# Fitting a nanobody to a mixed surface on ketosteroid isomerase

A surface with hydrophobic side chains beside charged ones poses a double problem: a binder must cover the greasy parts while leaving each charge either a partner or access to water. This site on ketosteroid isomerase from Actinomycetota, built mostly from helices and loops, is such a surface.

Target sequence: MDLSPEHDQLIDRLITAIQAADTEGVRAIYAPDARIWHNFDEREQTVDENLATLLDLHRRATGITYTEIQRYDAPGGCIEQHVLVGQAKGGPLRIPAMIRFWITDGRITRLEEYLDTRQALVMYTG

Starting nanobody: EVQLVESGGGLVQPGGSLRLSCAASGFKFPIAVMGWFRQAPGQEREFVALIVIILGLWDYEDSAKGRFTISRDNAKNTVYLQMNSLKPEDTGVYFCAAQELGYGSPPEEQYWGQGTQVTVSS

The predicted pose of the binder on its target:
Amino acid sequence: MDLSPEHDQLIDRLITAIQAADTEGVRAIYAPDARIWHNFDEREQTVDENLATLLDLHRRATGITYTEIQRYDAPGGCIEQHVLVGQAKGGPLRIPAMIRFWITDGRITRLEEYLDTRQALVMYTG
Amino acid sequence: EVQLVESGGGLVQPGGSLRLSCAASGFKFPIAVMGWFRQAPGQEREFVALIVIILGLWDYEDSAKGRFTISRDNAKNTVYLQMNSLKPEDTGVYFCAAQELGYGSPPEEQYWGQGTQVTVSS
Repeated sequence: MDLSPEHDQLIDRLITAIQAADTEGVRAIYAPDARIWHNFDEREQTVDENLATLLDLHRRATGITYTEIQRYDAPGGCIEQHVLVGQAKGGPLRIPAMIRFWITDGRITRLEEYLDTRQALVMYTG
Repeated sequence: EVQLVESGGGLVQPGGSLRLSCAASGFKFPIAVMGWFRQAPGQEREFVALIVIILGLWDYEDSAKGRFTISRDNAKNTVYLQMNSLKPEDTGVYFCAAQELGYGSPPEEQYWGQGTQVTVSS
């Protein structure tokens, strides 16, 4: 099925805000009660907790950029595959990931991200 | 207010074992990483082990590999250091350290416990 232009544009805005560490831009894209889940976490994050994760990312790495982006339509939203790159104190950061988004009324209500956490270790070494 | 409370230190013979605990409380945000450092008399504080709580990863200084295991109890917000095959050079005060998600850049934003003494002696 074809990816909705509305969904495509929403995720473009999200990615731009994340790369810029624009926490208020990211907040505006989430529904207030949105839940953010990662495959390595035992609990879901609130919006405030996810924004803290964004700030921690930018504290530990520079040049945060999403590359190799591919997006697909999915029930209730979309999926994005990408590679997050940057430079951390422990070395180059390169994290291939897949995110499933649920979108209602132009806002993200749920996000599920899958990644290999060992690829993030360079943010904590050095 | 933030507190890190270490326990489990003591006097042990070479080859013995100890289990250190660090109970964390009073944090406003999720703890991103916790670690253990040790300081021998007249020496600088040195890294021993860390656990990246938000990612479920761990790492150790070289001499601890195979002898020490860092772990956590999610329900109690507590991190443990199981220390086996202890050697006299492991002697020192062991400090727990922690950083909150998104906020720990200045030294005052990395929190430290008061330490627990480990003495390995015949």

All structures and binding effects here are computed, so they are plausible estimates rather than measurements. Numbering runs sequentially along each chain, not by an antibody scheme.

Initially, the binder's CDR2 loop sets Val52, Leu55 and Leu57 against a patch formed by target Phe40, Thr117, Arg118, Leu121 and Tyr124. CDR3 hydrogen-bonds to target Asp56, Arg59 and Arg60 along a helix.

## Leu50→Met, Leu55→Met, Leu57→Gln, Gly102→Lys

As a result of these mutations, predicted affinity falls below that of the starting design. Binder Leu55 and Leu57 previously covered the hydrophobic patch, Leu50 grazed target Tyr124, and the Gly102 backbone bonded to target Asp56. The variant cannot be placed reliably, so its contacts offer no explanation.

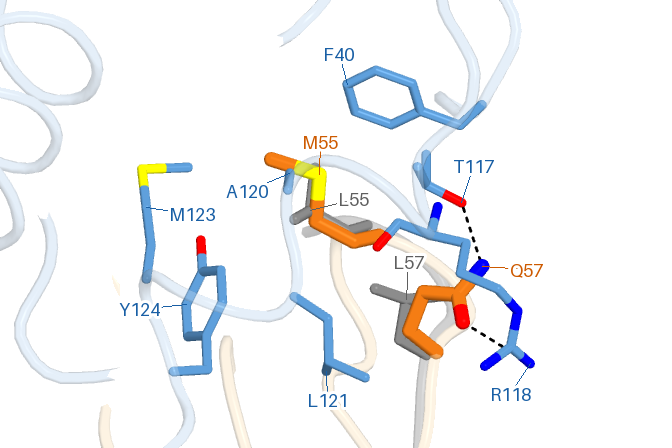
Leu55→Met and Leu57→Gln near target Phe40, Thr117 and Leu121, with old side chains gray, new ones orange and target residues blue. Only one of the repeated predictions is pictured each time, with dashes for its possible hydrogen bonds; the text follows the consensus of the predictions, so the two can differ.

## Ile54→Arg, Gly102→Val, Gly104→Gln, Ser105→Asp

This variant is expected to bind far more strongly than the start, and becomes the current lead. In CDR2, Ile54 only brushed the target, whereas Arg54 hydrogen-bonds to target His38, lies against Phe40 and forms a salt bridge with Asp41. The CDR3 mutations give up backbone bonds to target Asp56 and Arg59. Arginine's match to an aromatic and acidic corner is the likeliest source of the gain, though it is never tested alone.

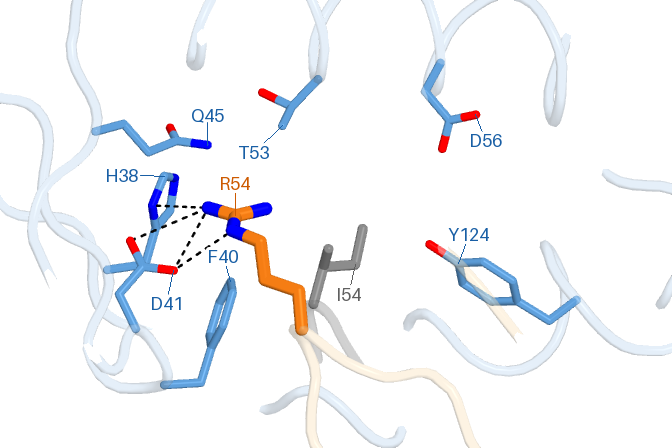
Ile54→Arg beside target His38, Phe40 and Asp41.

## Gln104→Gly

Once Gln104→Gly is made, the modelled interaction strengthens, and the mutation is kept. The glutamine had no stable partner, while glycine lightly touches target Leu55 and Arg59. Binder Tyr103 now rests on target Thr23 and Leu55, and binder Asp59 on target Thr125. Removing the side chain may let CDR3 settle closer.

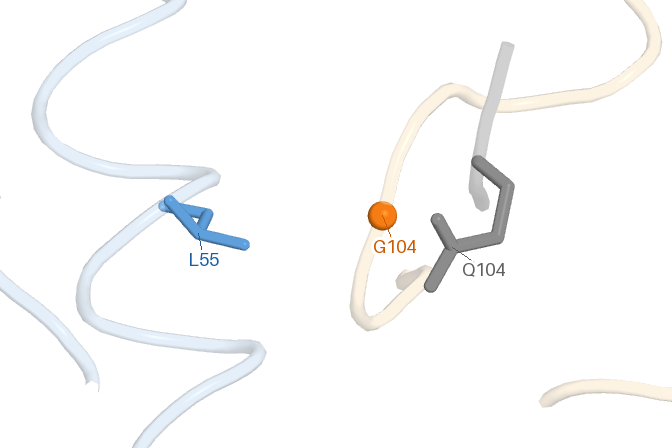
Gln104→Gly near target Leu55, with the old binder laid onto the new pose.

## Gln99→Glu, Leu101→Ile, Tyr103→Val, Pro106→Ser

With these CDR3 mutations, predicted affinity decreases relative to the current lead. Glu99 turns a hydrogen bond with target Arg60 into a salt bridge, and position 106 stays marginal. However, Ile101 loses target Thr53 and Asp56, and Val103 gives up the tyrosine's broad packing and its bond to target Arg27. The lost packing seems to outweigh the new charge pair.

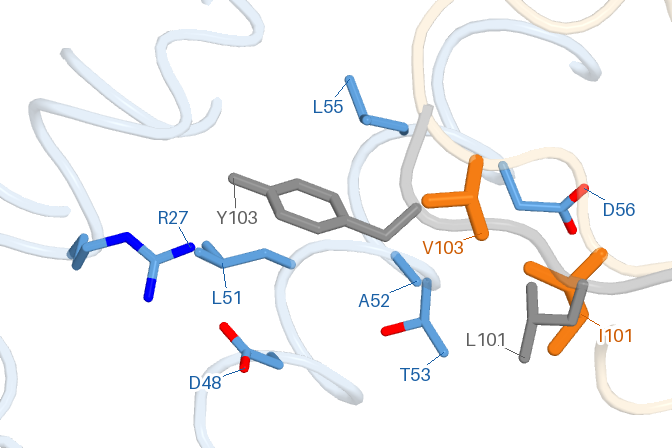
Tyr103→Val and Leu101→Ile near target Arg27, Ala52 and Asp56.

## Leu55→Ser, Asp59→Thr, Tyr103→Met, Gly104→Glu

Carrying these mutations, the binder is predicted to be far weaker than the current lead. Ser55 keeps target Phe40 but loses Thr117 and Tyr124, and Thr59 loses target Thr125. Neither Met103 nor Glu104 finds a lasting partner. Both loops shed contacts, so no single mutation can be blamed.

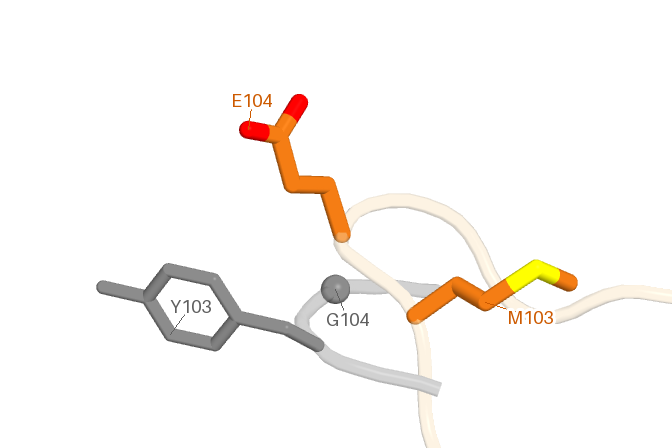
Tyr103→Met and Gly104→Glu, with the old binder laid onto the new pose.

## Leu50→Ile, Leu55→Asp, Val102→Leu

For this variant, computed affinity is much lower than the current lead's. Asp55 merely grazes target Thr117, the binder shifts, and its Arg54 loses target Phe40 and Asp41. New contacts from Ile50 to target Thr125 and Leu102 to target Asp56 do not compensate. A carboxylate is costly to bury, which may explain the shift.

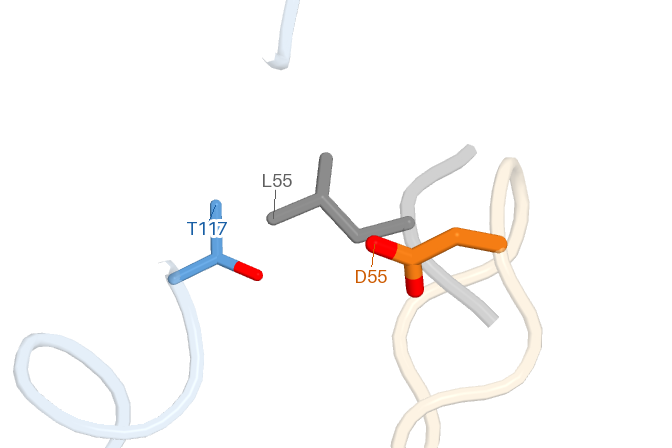
Leu55→Asp near target Thr117, with the old binder laid onto the new pose.

## Arg54→Lys, Asp59→Leu, Tyr103→Trp

These mutations cause a large loss of predicted affinity. In the current lead, Arg54 pairs with target Asp41, Asp59 meets target Leu121 and Thr125, and Tyr103 bonds to target Arg27. Lysine keeps the charge but lacks arginine's flat, hydrogen-bonding head. Without a dependable pose, the cause remains open.

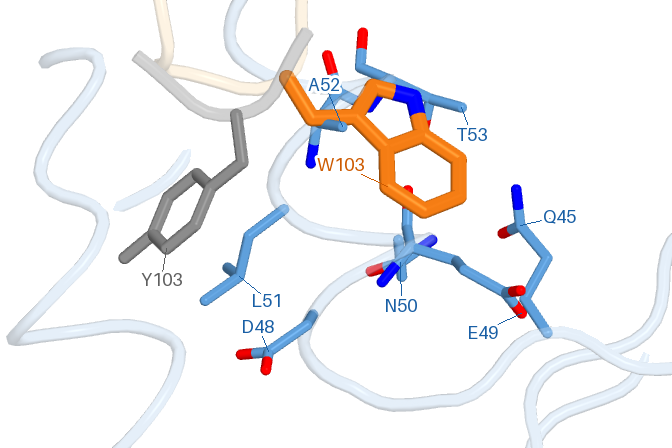
Tyr103→Trp near target Asp48, Leu51 and Ala52, with the variant laid onto the earlier pose.

## Val102→Gly

The Val102→Gly variant is expected to bind more weakly than the current lead. Valine only skimmed target Ala52 and Arg59, and glycine regains a backbone bond to Asp56. Yet binder Tyr103 loses target Thr23, Arg27 and Leu51, suggesting that valine helps hold this tyrosine in place.

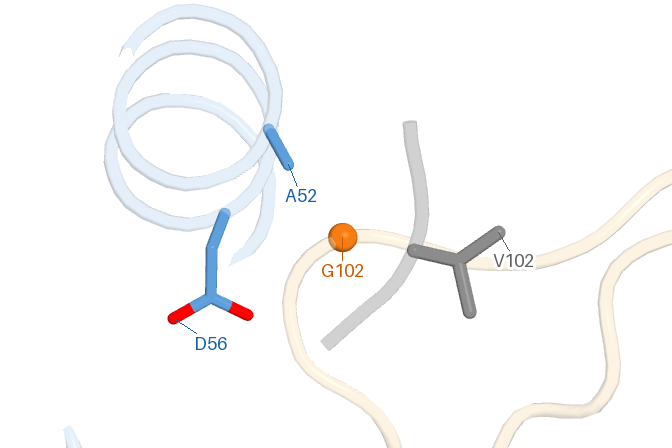
Val102→Gly beside target Ala52 and Asp56.

## Trp58→Thr, Leu101→Ile, Gly104→Leu

Once these mutations are made, the modelled interaction weakens. Thr58 gains a backbone bond to target Arg118, but Ile101 loses target Ala52, and Leu104 touches no more than glycine did. Binder Leu55 also loses its backbone bond to target Thr117, so the cost may be spread over both loops.

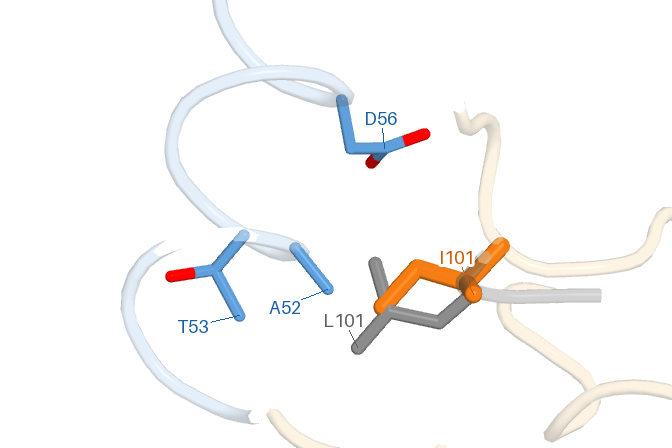
Leu101→Ile beside target Ala52, Thr53 and Asp56.

## Asp105→Arg

With Asp105→Arg on the binder, predicted affinity decreases. Neither residue contacts the target steadily, but binder Tyr103 loses target Thr23 and Arg27. The effect appears indirect, perhaps through the shape of CDR3.

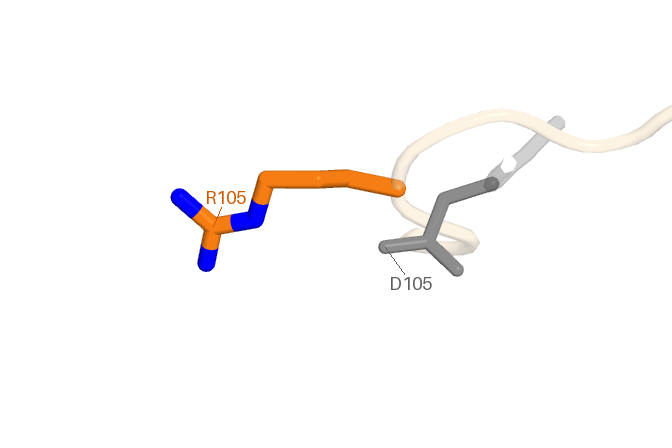
Asp105→Arg on the binder, with no target residue close enough to draw.

## Val102→Gly, Tyr103→Pro, Asp105→Arg

Carrying these mutations, the binder is predicted to be stronger than the current lead, and replaces it. Gly102 and Pro103 touch the target helix only lightly and the tyrosine's packing is gone, but the Arg105 backbone now bonds to target Arg59.

Val102→Gly and Asp105→Arg were each unfavorable alone, where each disturbed Tyr103. With proline there, that penalty may vanish, and its rigid ring may favor a different loop shape. Effects within a loop need not add up.

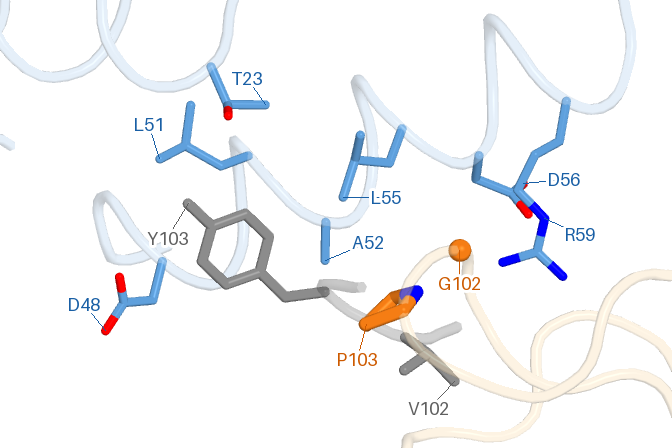
Tyr103→Pro and Val102→Gly near target Ala52, Leu55, Asp56 and Arg59.

## Val33→Ile, Leu55→Arg, Leu57→Asn, Arg105→Lys

Against the current lead, this variant's computed affinity is far lower. Binder Val33, in CDR1, previously rested on target Tyr124, and the two leucines covered the surrounding patch. Making both leucines polar plausibly spoils that cover, but no trustworthy pose emerges to confirm it.

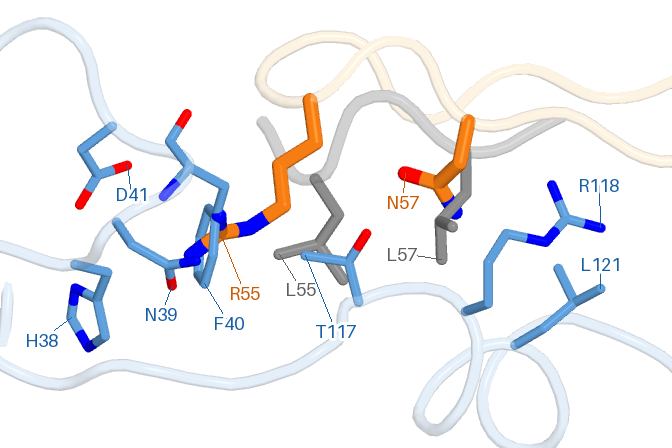
Leu55→Arg and Leu57→Asn near target Phe40, Thr117 and Leu121, with the variant laid onto the earlier pose.

## Val33→Leu, Leu55→Trp, Asp59→Arg

As a result of these mutations, much predicted affinity is lost. Leu33 keeps target Tyr124, Trp55 adds target Leu115, Ala120 and Met123, and binder Arg59 bonds to the target backbone. Meanwhile, binder Trp58 and Arg105 lose their backbone bonds to target Arg118 and Arg59. The added bulk may unseat the rest of the interface.

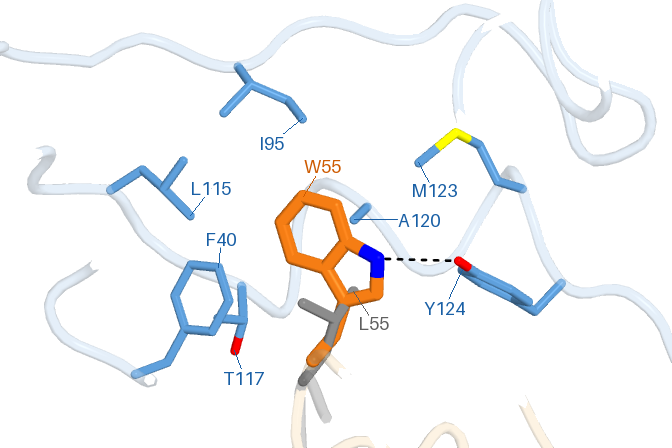
Leu55→Trp among target Phe40, Leu115, Met123 and Tyr124.

## Leu57→Asn, Gly102→Pro, Pro106→Trp, Pro107→Trp

This variant is expected to bind far more weakly than the current lead. It replaces Leu57, which lay against target Thr117, Arg118 and Leu121, and Pro107, which lay against target Arg59 and Arg60. Moving prolines could also reshape CDR3, but the pose is too uncertain to tell.

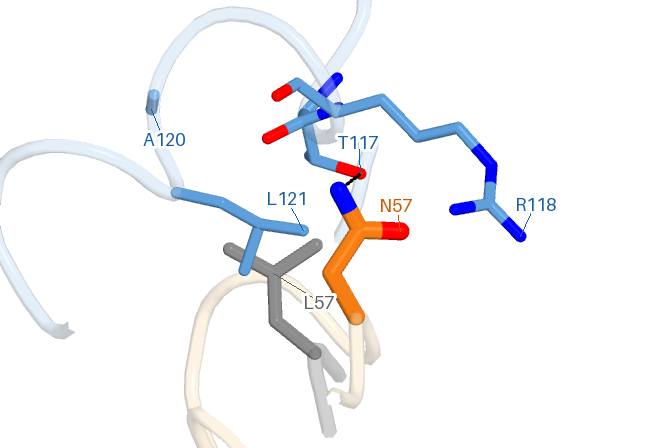
Leu57→Asn near target Thr117, Arg118 and Leu121.

## Leu50→Val

Once Leu50→Val is made, the modelled interaction is severely undermined. This CDR2 leucine only grazed target Tyr124, and the shorter valine makes no persistent contact. So small a change in contacts does not explain so large a loss.

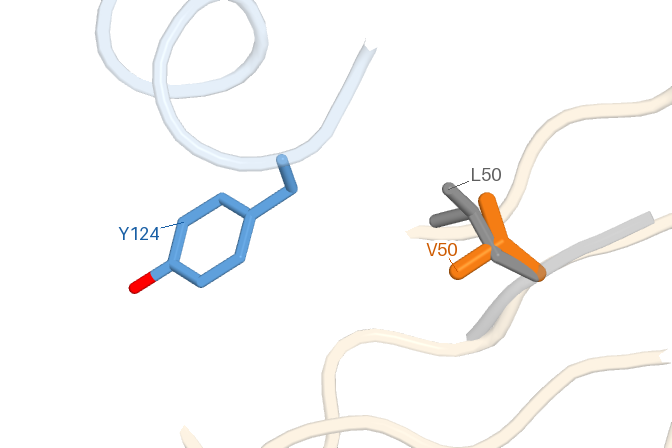
Leu50→Val near target Tyr124.

## Val52→Trp

With Val52→Trp in CDR2, predicted affinity drops sharply. Tryptophan keeps target Tyr124 and adds Leu121, but binder Asp59 loses that same leucine. Binder Trp58 loses its bond to target Arg118, and Leu101 slips off target Thr53. The large ring probably crowds its neighbors.

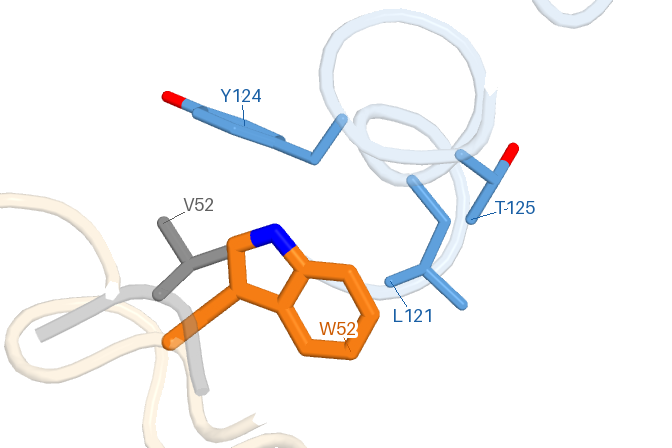
Val52→Trp beside target Leu121, Tyr124 and Thr125.

## The final design and what the target favors

The best design overall comes from the Val102→Gly, Tyr103→Pro, Asp105→Arg variant. It has a confidently modelled interface and is predicted to bind far better than the start. Its net changes are Ile54→Arg, Tyr103→Pro and Ser105→Arg.

Final sequence: EVQLVESGGGLVQPGGSLRLSCAASGFKFPIAVMGWFRQAPGQEREFVALIVIRLGLWDYEDSAKGRFTISRDNAKNTVYLQMNSLKPEDTGVYFCAAQELGPGRPPEEQYWGQGTQVTVSS

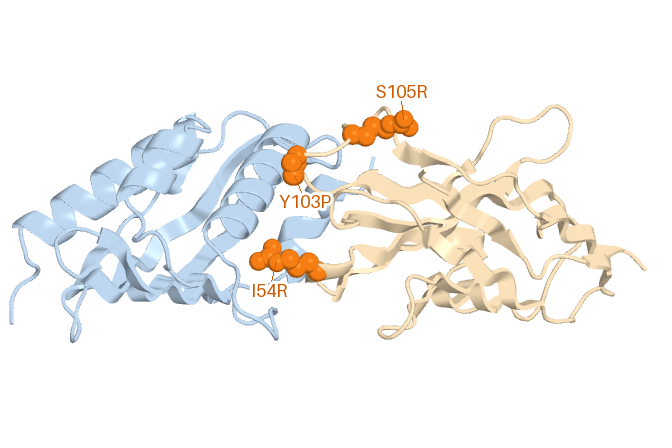
The final complex, with the target pale blue, the binder pale orange and side chains that differ from the start as orange spheres.

The predictions favor moderately sized aliphatic side chains over target Phe40, Leu121 and Tyr124: binder Val33, Val52, Leu55 and Leu57, with Leu50 retained nearby. They favor arginine at binder position 54, facing target His38 and Asp41, while binder Trp58 and Asp59 extend the interface.

Along the target's charged helix, they favor binder Gln99, Leu101 and Pro107, together with a Gly102, Pro103, Gly104, Arg105 stretch that offers its backbone to target Arg59. That stretch is best judged as a unit.

They disfavor shortening binder Leu50 to valine or enlarging Val52 to tryptophan. Polar residues at binder positions 55 and 57, and extra bulk at 55, also look worth avoiding, though that evidence comes only from combined mutations.